# Designing a minibinder against Ferredoxin-6

The target, Ferredoxin-6: MVKINFLDKTDNLKVIEAKEGSSLLDVAKKNNIDLEGSCGGDMLCSTCHVYILSKHLNKLKKQTIEEKEILELANNLKNNSRLACQIKVTKELSGLIFSIA

The starting binder: SRVDRLINAMKRLIKYAQMKKSAAHKEAVKALTRVYLKLEKAKRERASRGRVRAVAREIARIARKHKRILRGDRRFTRYAREVIRAAERVIN

The two are predicted to dock like this:
């Protein structure tokens, strides 16, 4: 299990447990975080848009061109924007901090 | 360019529609996003005029279908008309 930090709208951190190999979207849903994923992770929407708020941004697998094109559909796009369905939990991501975009 | 204008019209429609919760809106978002990715790929690959026009015809067909289904959503309908007009300029 890997510990992940969710930063909520009131700036409180919630520590959640994540199984390696799970997507960040699945982890968020299992922990009752109100993150959308209307297309179920099929990259046919941008509703699972999150910000990666920690240095782990540089440890993520490189975005595909398709993820970047889908993120162009998101509101409030930032340099640290990712689709949560495209982030697989690894032990290198221990302590990762994310928020809902 | 005409392709860029179509891309931007599609972005406006999809950004609006994905904020909505209904099943009909979710189906529209999936269908429109699929053809949006086809258009982006065609642009990125500098596809032939014929291939770009074929994608634009598919976009117009999908936009008309979902405009009819979601006719009760006036903002969706307005954005869908913008997509259709922009697609027709690419086709012609």
């Amino acid at each position: 299990m890997v510990k992940i930090n969710f930063l909520d709208k009131t700036d409180n951190l919630k520590v959640i447990e994540a199984k390696e190999g799970s997507s960040l979207l699945d982890v968020a849903k299992k922990n009752n975080i109100d993150l959308e994923g209307s297309c179920g992770g099929d990259m046919l929407c941008s509703t699972c848009h999150v910000y990666i708020l920690s240095k782990h941004l540089n440890k993520l697998k490189k975005q595909t061109i398709e993820e970047k094109e889908i993120l162009e559909l998101a509101n409030n796009l930032k340099n640290n924007s990712r689709l949560a369905c495209q982030i697989k939990v690894t032990k290198e991501l221990s302590g990762l901090i994310f928020s809902i975009a | 360019s005409r392709v860029d204008r179509l891309i931007n019209a599609m972005k406006r429609l999809i950004k609006y529609a994905q904020m909505k919760k209904s099943a009909a809106h979710k189906e529209a978002v999936k269908a429109l996003t699929r053809v949006y990715l086809k258009l982006e790929k065609a642009k990125r690959e500098r596809a032939s005029r014929g291939r770009v026009r074929a994608v634009a015809r598919e976009i117009a067909r999908i936009a008309r279908k979902h405009k009819r289904i979601l006719r009760g959503d006036r903002r969706f309908t307005r954005y869908a008309r913008e997509v259709i007009r922009a697609a027709e300029r690419v086709i012609n």

All structures here are computer models, and every effect on binding is predicted from them rather than measured.

1. Binder Q18 hydrogen-bonds to target S46 and L73, while binder T33 and Y36 bond to the backbones of target L44 and E69, respectively. Is complex formation favoured or disfavoured by Q18→Y, T33→F and Y36→R together? Strongly disfavoured, by prediction. The variant cannot be placed reliably on the target, so its contacts offer no explanation and no single substitution can be blamed.

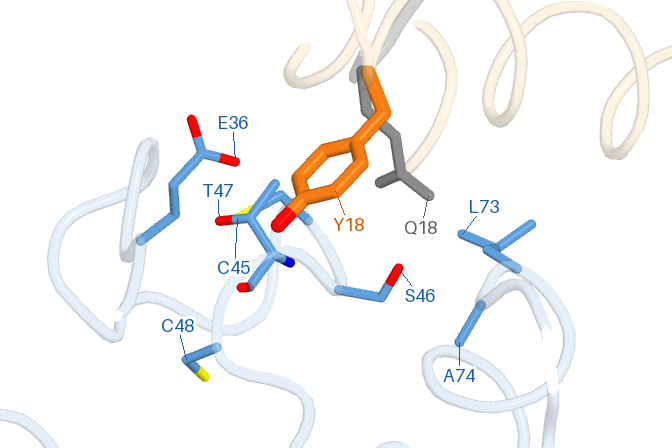
Q18→Y, laid onto the earlier design's pose, with the old side chain gray, the new one orange and target residues, including S46, T47 and L73, blue. Here and below, any dashes link polar atoms that lie close in one sampled model; some don't hold up in repeat predictions, and the text doesn't count them.

2. Binder R44, on helix 2, rests against target I65 and forms a salt bridge with target E69. Is R44→A likely to harm binding? Yes, it is predicted to be very harmful. Alanine keeps no lasting contact, probably because it lacks the length and charge to engage this acidic helix.

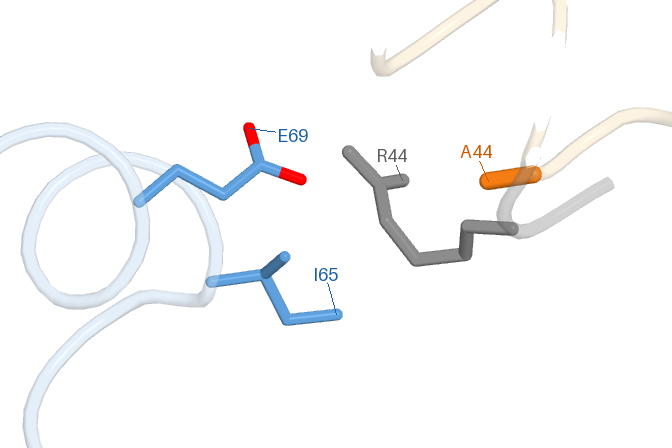
R44→A beside target I65 and E69.

3. Binder Y36, on helix 2, lies against target E69 and L73 and bonds to the E69 backbone. Is the Y36→L variant a weaker or stronger partner? Weaker, the models suggest. Leucine touches only L73, and binder contacts with target C45 and the S46 backbone also disappear. A smaller side chain seems to cover this patch less well.

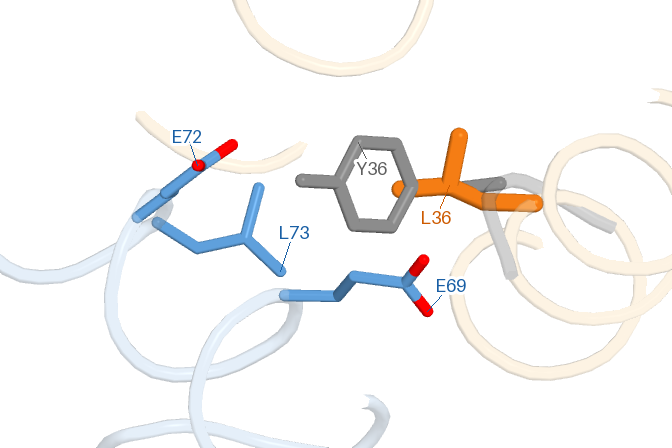
Y36→L with target E69, E72 and L73.

4. Binder E40, on helix 2, presses against target E69, bringing negative charges together. Does E40→R help or harm binding? It is predicted to help, and the variant becomes the running best. Arginine still touches E69 and forms a salt bridge with target E72, plausibly turning repulsion into attraction.

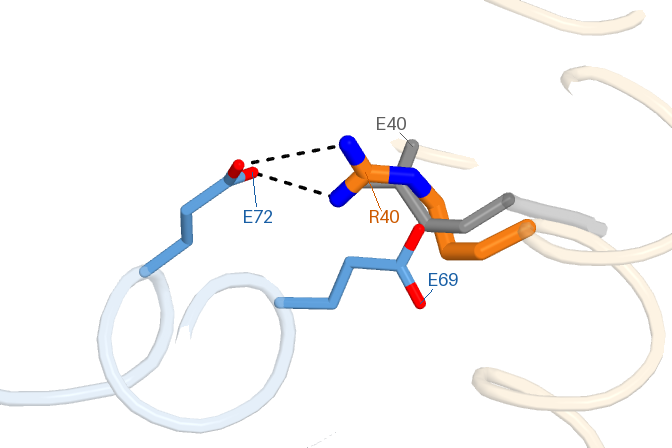
E40→R near target E69 and E72.

5. Binder Y36 still contacts target L73 and E69, with a hydrogen bond to the latter's backbone. Would you expect Y36→W to destabilise the complex? No, the modelled complex is stabilised, and the substitution is kept. Tryptophan gives up the hydrogen bond but spreads across target E69, I70 and L73. Broad aromatic packing appears to matter more here than that bond.

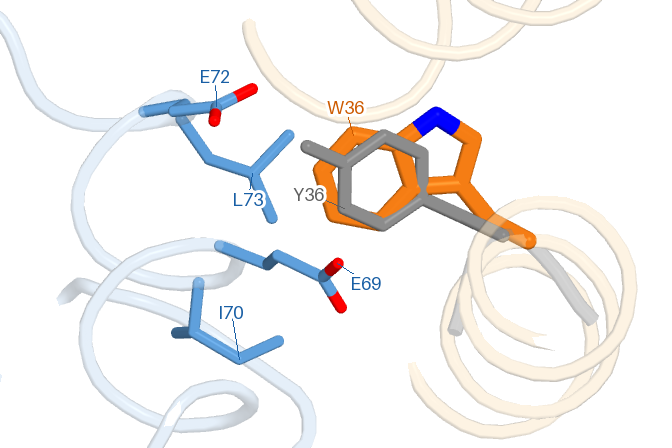
Y36→W among target E69, I70, E72 and L73.

6. Binder K15, on helix 1, leans on target L73 and hydrogen-bonds to target N75. Is complex formation favoured or disfavoured by K15→R? Neither; predicted binding is about the same, so lysine stays. Arginine adds bonds to the backbone of target L73 and A74, but binder K11 loses its salt bridge with target E72. These changes may offset each other.

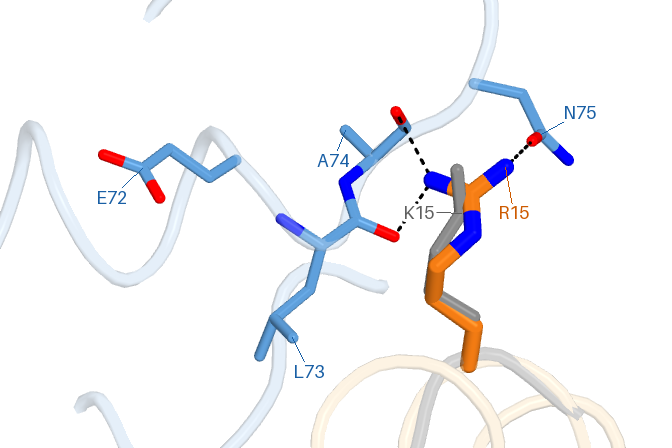
K15→R alongside target E72, L73, A74 and N75.

7. In the running best, binder R40 pairs with both E69 and E72 of the target. Is R40→I likely to be harmful? Yes, a large loss of binding is predicted. Isoleucine touches E69 without any salt bridge, and binder R44 loses its pairing with target E66. A nonpolar side chain probably suits this acidic patch poorly.

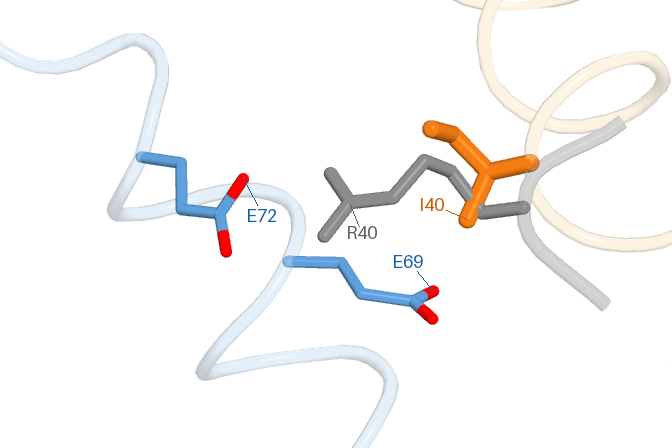
R40→I next to target E69 and E72.

8. Binder K11, on helix 1, pairs with target E72 and touches target L73; binder V29, on helix 2, only grazes target L44 and C45; binder R68, on helix 3, has no regular target contact. Do K11→A, V29→L and R68→E together make a weaker or stronger partner? Stronger, by prediction, and all three are carried forward. A11 hardly reaches L73, while L29 settles against target S38 and C45. The backbone of binder Q18 now bonds to S38, although Q18 releases L73. Leucine's fuller packing may explain the gain, but no variant isolates it.

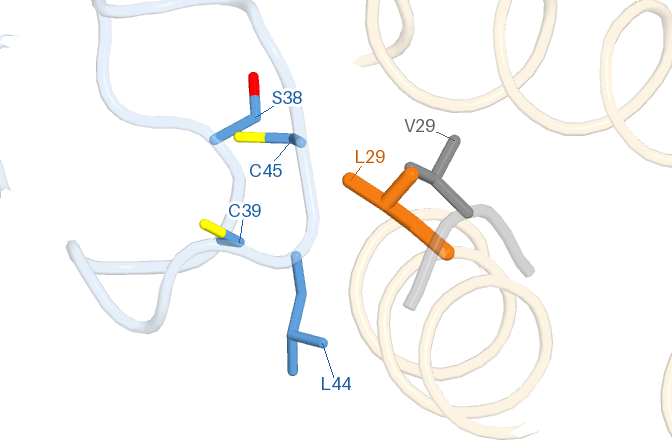
V29→L with target S38, C39, L44 and C45.

9. Binder M19, on helix 1, makes no consistent contact with the target. Does M19→K help or harm binding? Neither, really, in the models, so methionine remains. Lysine finds no lasting partner either, which probably explains why the swap matters so little.

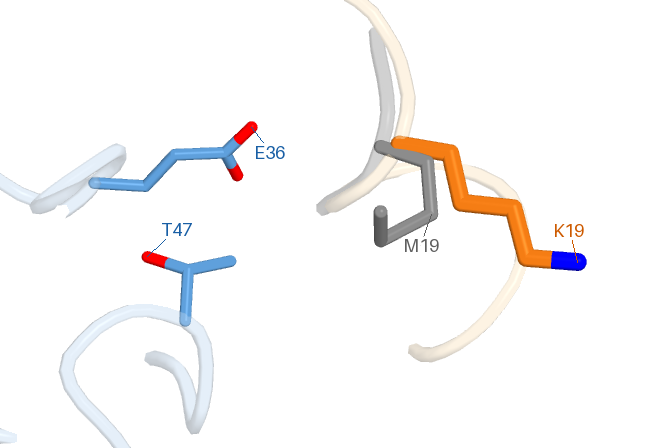
M19→K shown with target E36 and T47.

10. Binder Q18, on helix 1, bonds to the side chain and backbone of target S46, touches target T47, and uses its own backbone to bond to target S38. Would you expect Q18→H to destabilise the complex? Yes, the modelled complex is greatly destabilised. Histidine still bonds to S46 and touches T47, but the bonds involving backbone atoms vanish. Its ring probably cannot reproduce the geometry of glutamine's flexible amide.

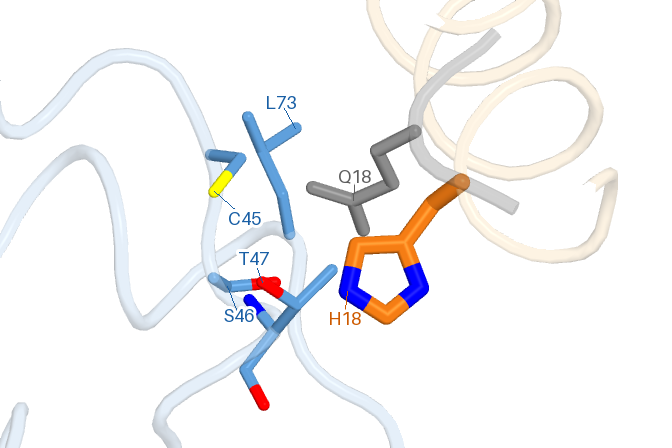
Q18→H among target C45, S46, T47 and L73.

11. Binder I14, on helix 1, rests on target L73; binder Q18 bonds to target S38 and S46; binder R40 pairs with target E69 and E72. Is complex formation favoured or disfavoured by combining I14→Q, Q18→N and R40→N? Heavily disfavoured, as computed. Q14 still touches L73, N18 bonds only to the S46 side chain, and N40 trades salt bridges for a hydrogen bond to E69. Shorter reach and lost charge may both contribute, though the effects cannot be separated.

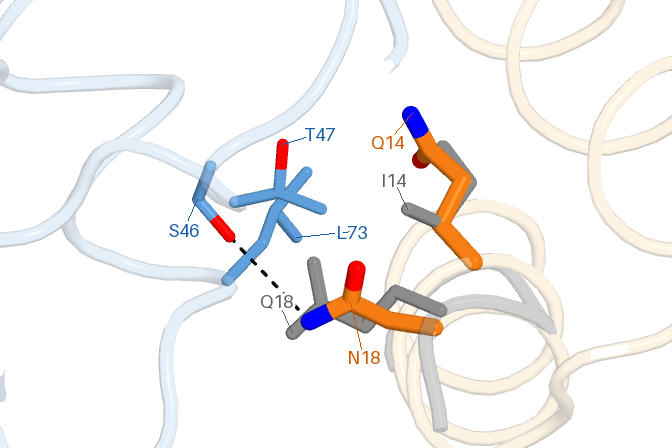
Q18→N and I14→Q, with the old binder laid onto the new pose, near target S46, T47 and L73.

12. Binder T33, on helix 2, sits against target L44 and hydrogen-bonds to its backbone. Is T33→V likely to harm binding? Yes, the predicted harm is large. Valine has nearly the same shape and still touches L44, but cannot make the bond. Binder contacts with target S38 and E66 also drop out, suggesting that threonine's hydroxyl helps position the whole helix.

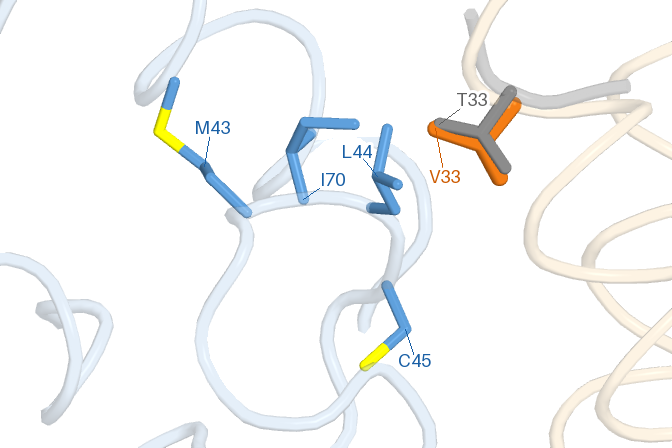
T33→V beside target M43, L44, C45 and I70.

13. Binder R44 now lies along target I65 and forms salt bridges with target E66 and E69. Is the R44→K variant a weaker or stronger partner? Weaker, it appears from the prediction. Lysine keeps the charge yet holds none of these contacts. The site seems to need arginine's longer reach and broad guanidinium group.

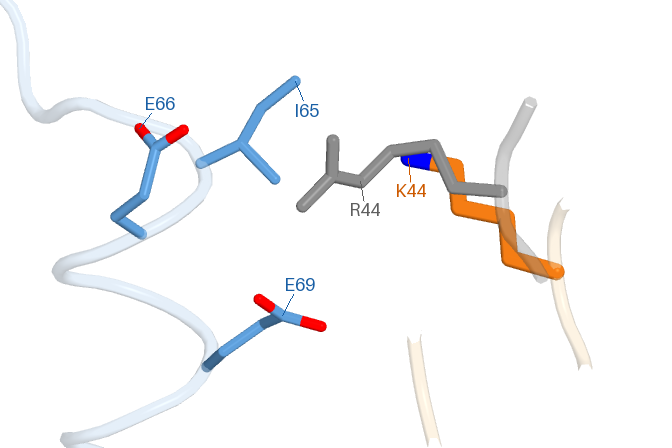
R44→K with target I65, E66 and E69.

14. Binder R40 rests on target E69 and pairs with both it and target E72. Does R40→H help or harm binding? It is expected to harm it. Histidine remains against E69 but makes no salt bridge, presumably because it is shorter and mostly uncharged at neutral pH.

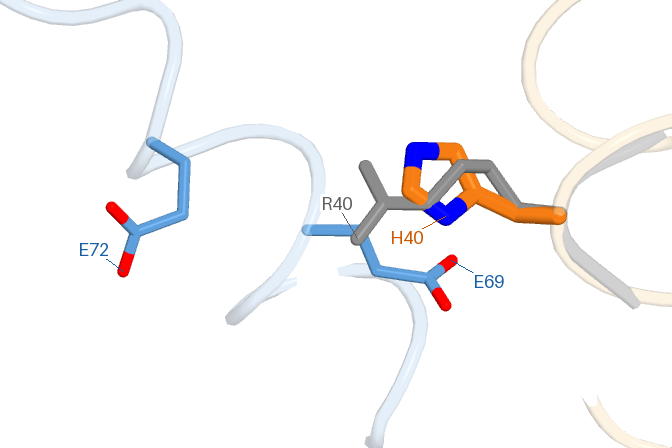
R40→H near target E69 and E72.

15. Binder L29 touches target S38 and C45, while binder R40 and R44 between them pair with target E66, E69 and E72. Would you expect L29→R, R40→L and R44→Q together to destabilise the complex? Yes, severe destabilisation is predicted. No dependable arrangement emerges, so new contacts cannot be read. Losing both arginines is a plausible cause given earlier rounds, but R29 may also contribute.

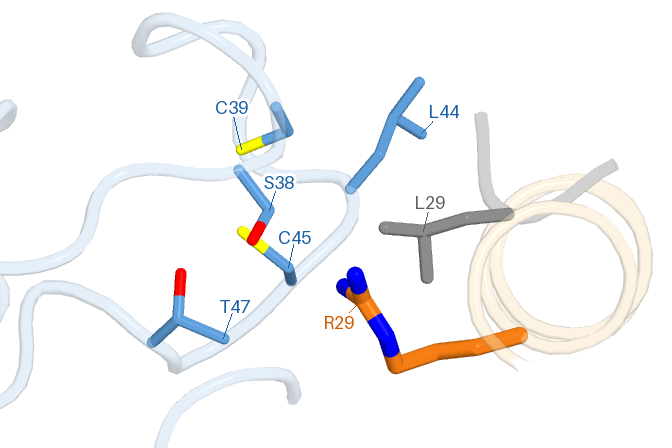
L29→R with target S38, C39, L44, C45 and T47.

16. Binder K15 lies against target L73. Is complex formation favoured or disfavoured by K15→L? Disfavoured, in the models. Leucine also touches L73, but neighbouring binder I14 no longer does. The branched side chain may disturb local packing, though the contacts give only a partial explanation.

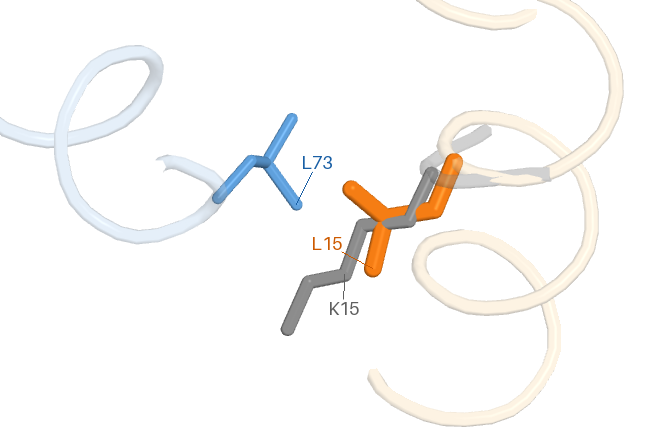
K15→L beside target L73.

The best design overall comes from round 8. It carries K11→A, V29→L, Y36→W, E40→R and R68→E, and is predicted to bind far better than the starting binder, with a confidently modelled interface.

Its sequence: SRVDRLINAMARLIKYAQMKKSAAHKEALKALTRVWLKLRKAKRERASRGRVRAVAREIARIARKHKEILRGDRRFTRYAREVIRAAERVIN

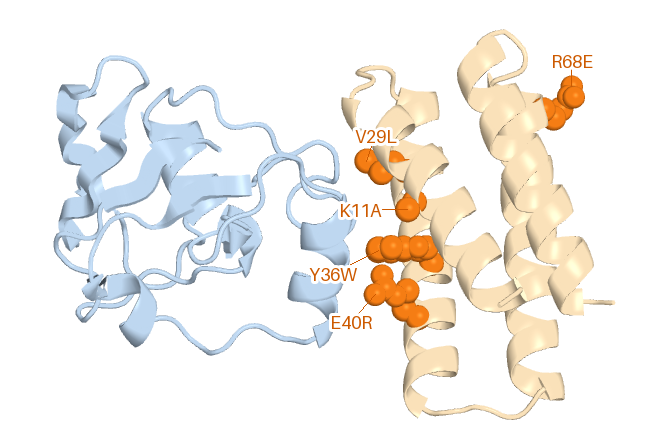
The final complex, with the target pale blue, the binder pale orange and side chains that differ from the start as orange spheres.

Against this target, the predictions favour arginine at binder positions 40 and 44, facing the acidic helix that bears target E66, E69 and E72. Nearby, they favour a large aromatic at binder position 36, with tryptophan covering target E69, I70 and L73. Binder I14 and K15 also rest on L73, and arginine serves about as well as lysine at 15.

Along the target's loop, they favour precise hydrogen bonding: binder Q18 for target S46, and binder T33 for the backbone of target L44. Leucine at binder position 29 adds packing, although its support comes only from a combined substitution.

The binder changes to avoid, by these predictions, are acidic or neutral residues at 40, shorter side chains at 44, and leucine at 15 or 36. Even modest swaps such as Q18→H, T33→V and R44→K lower predicted binding, suggesting that reach and bonding geometry matter alongside size and charge.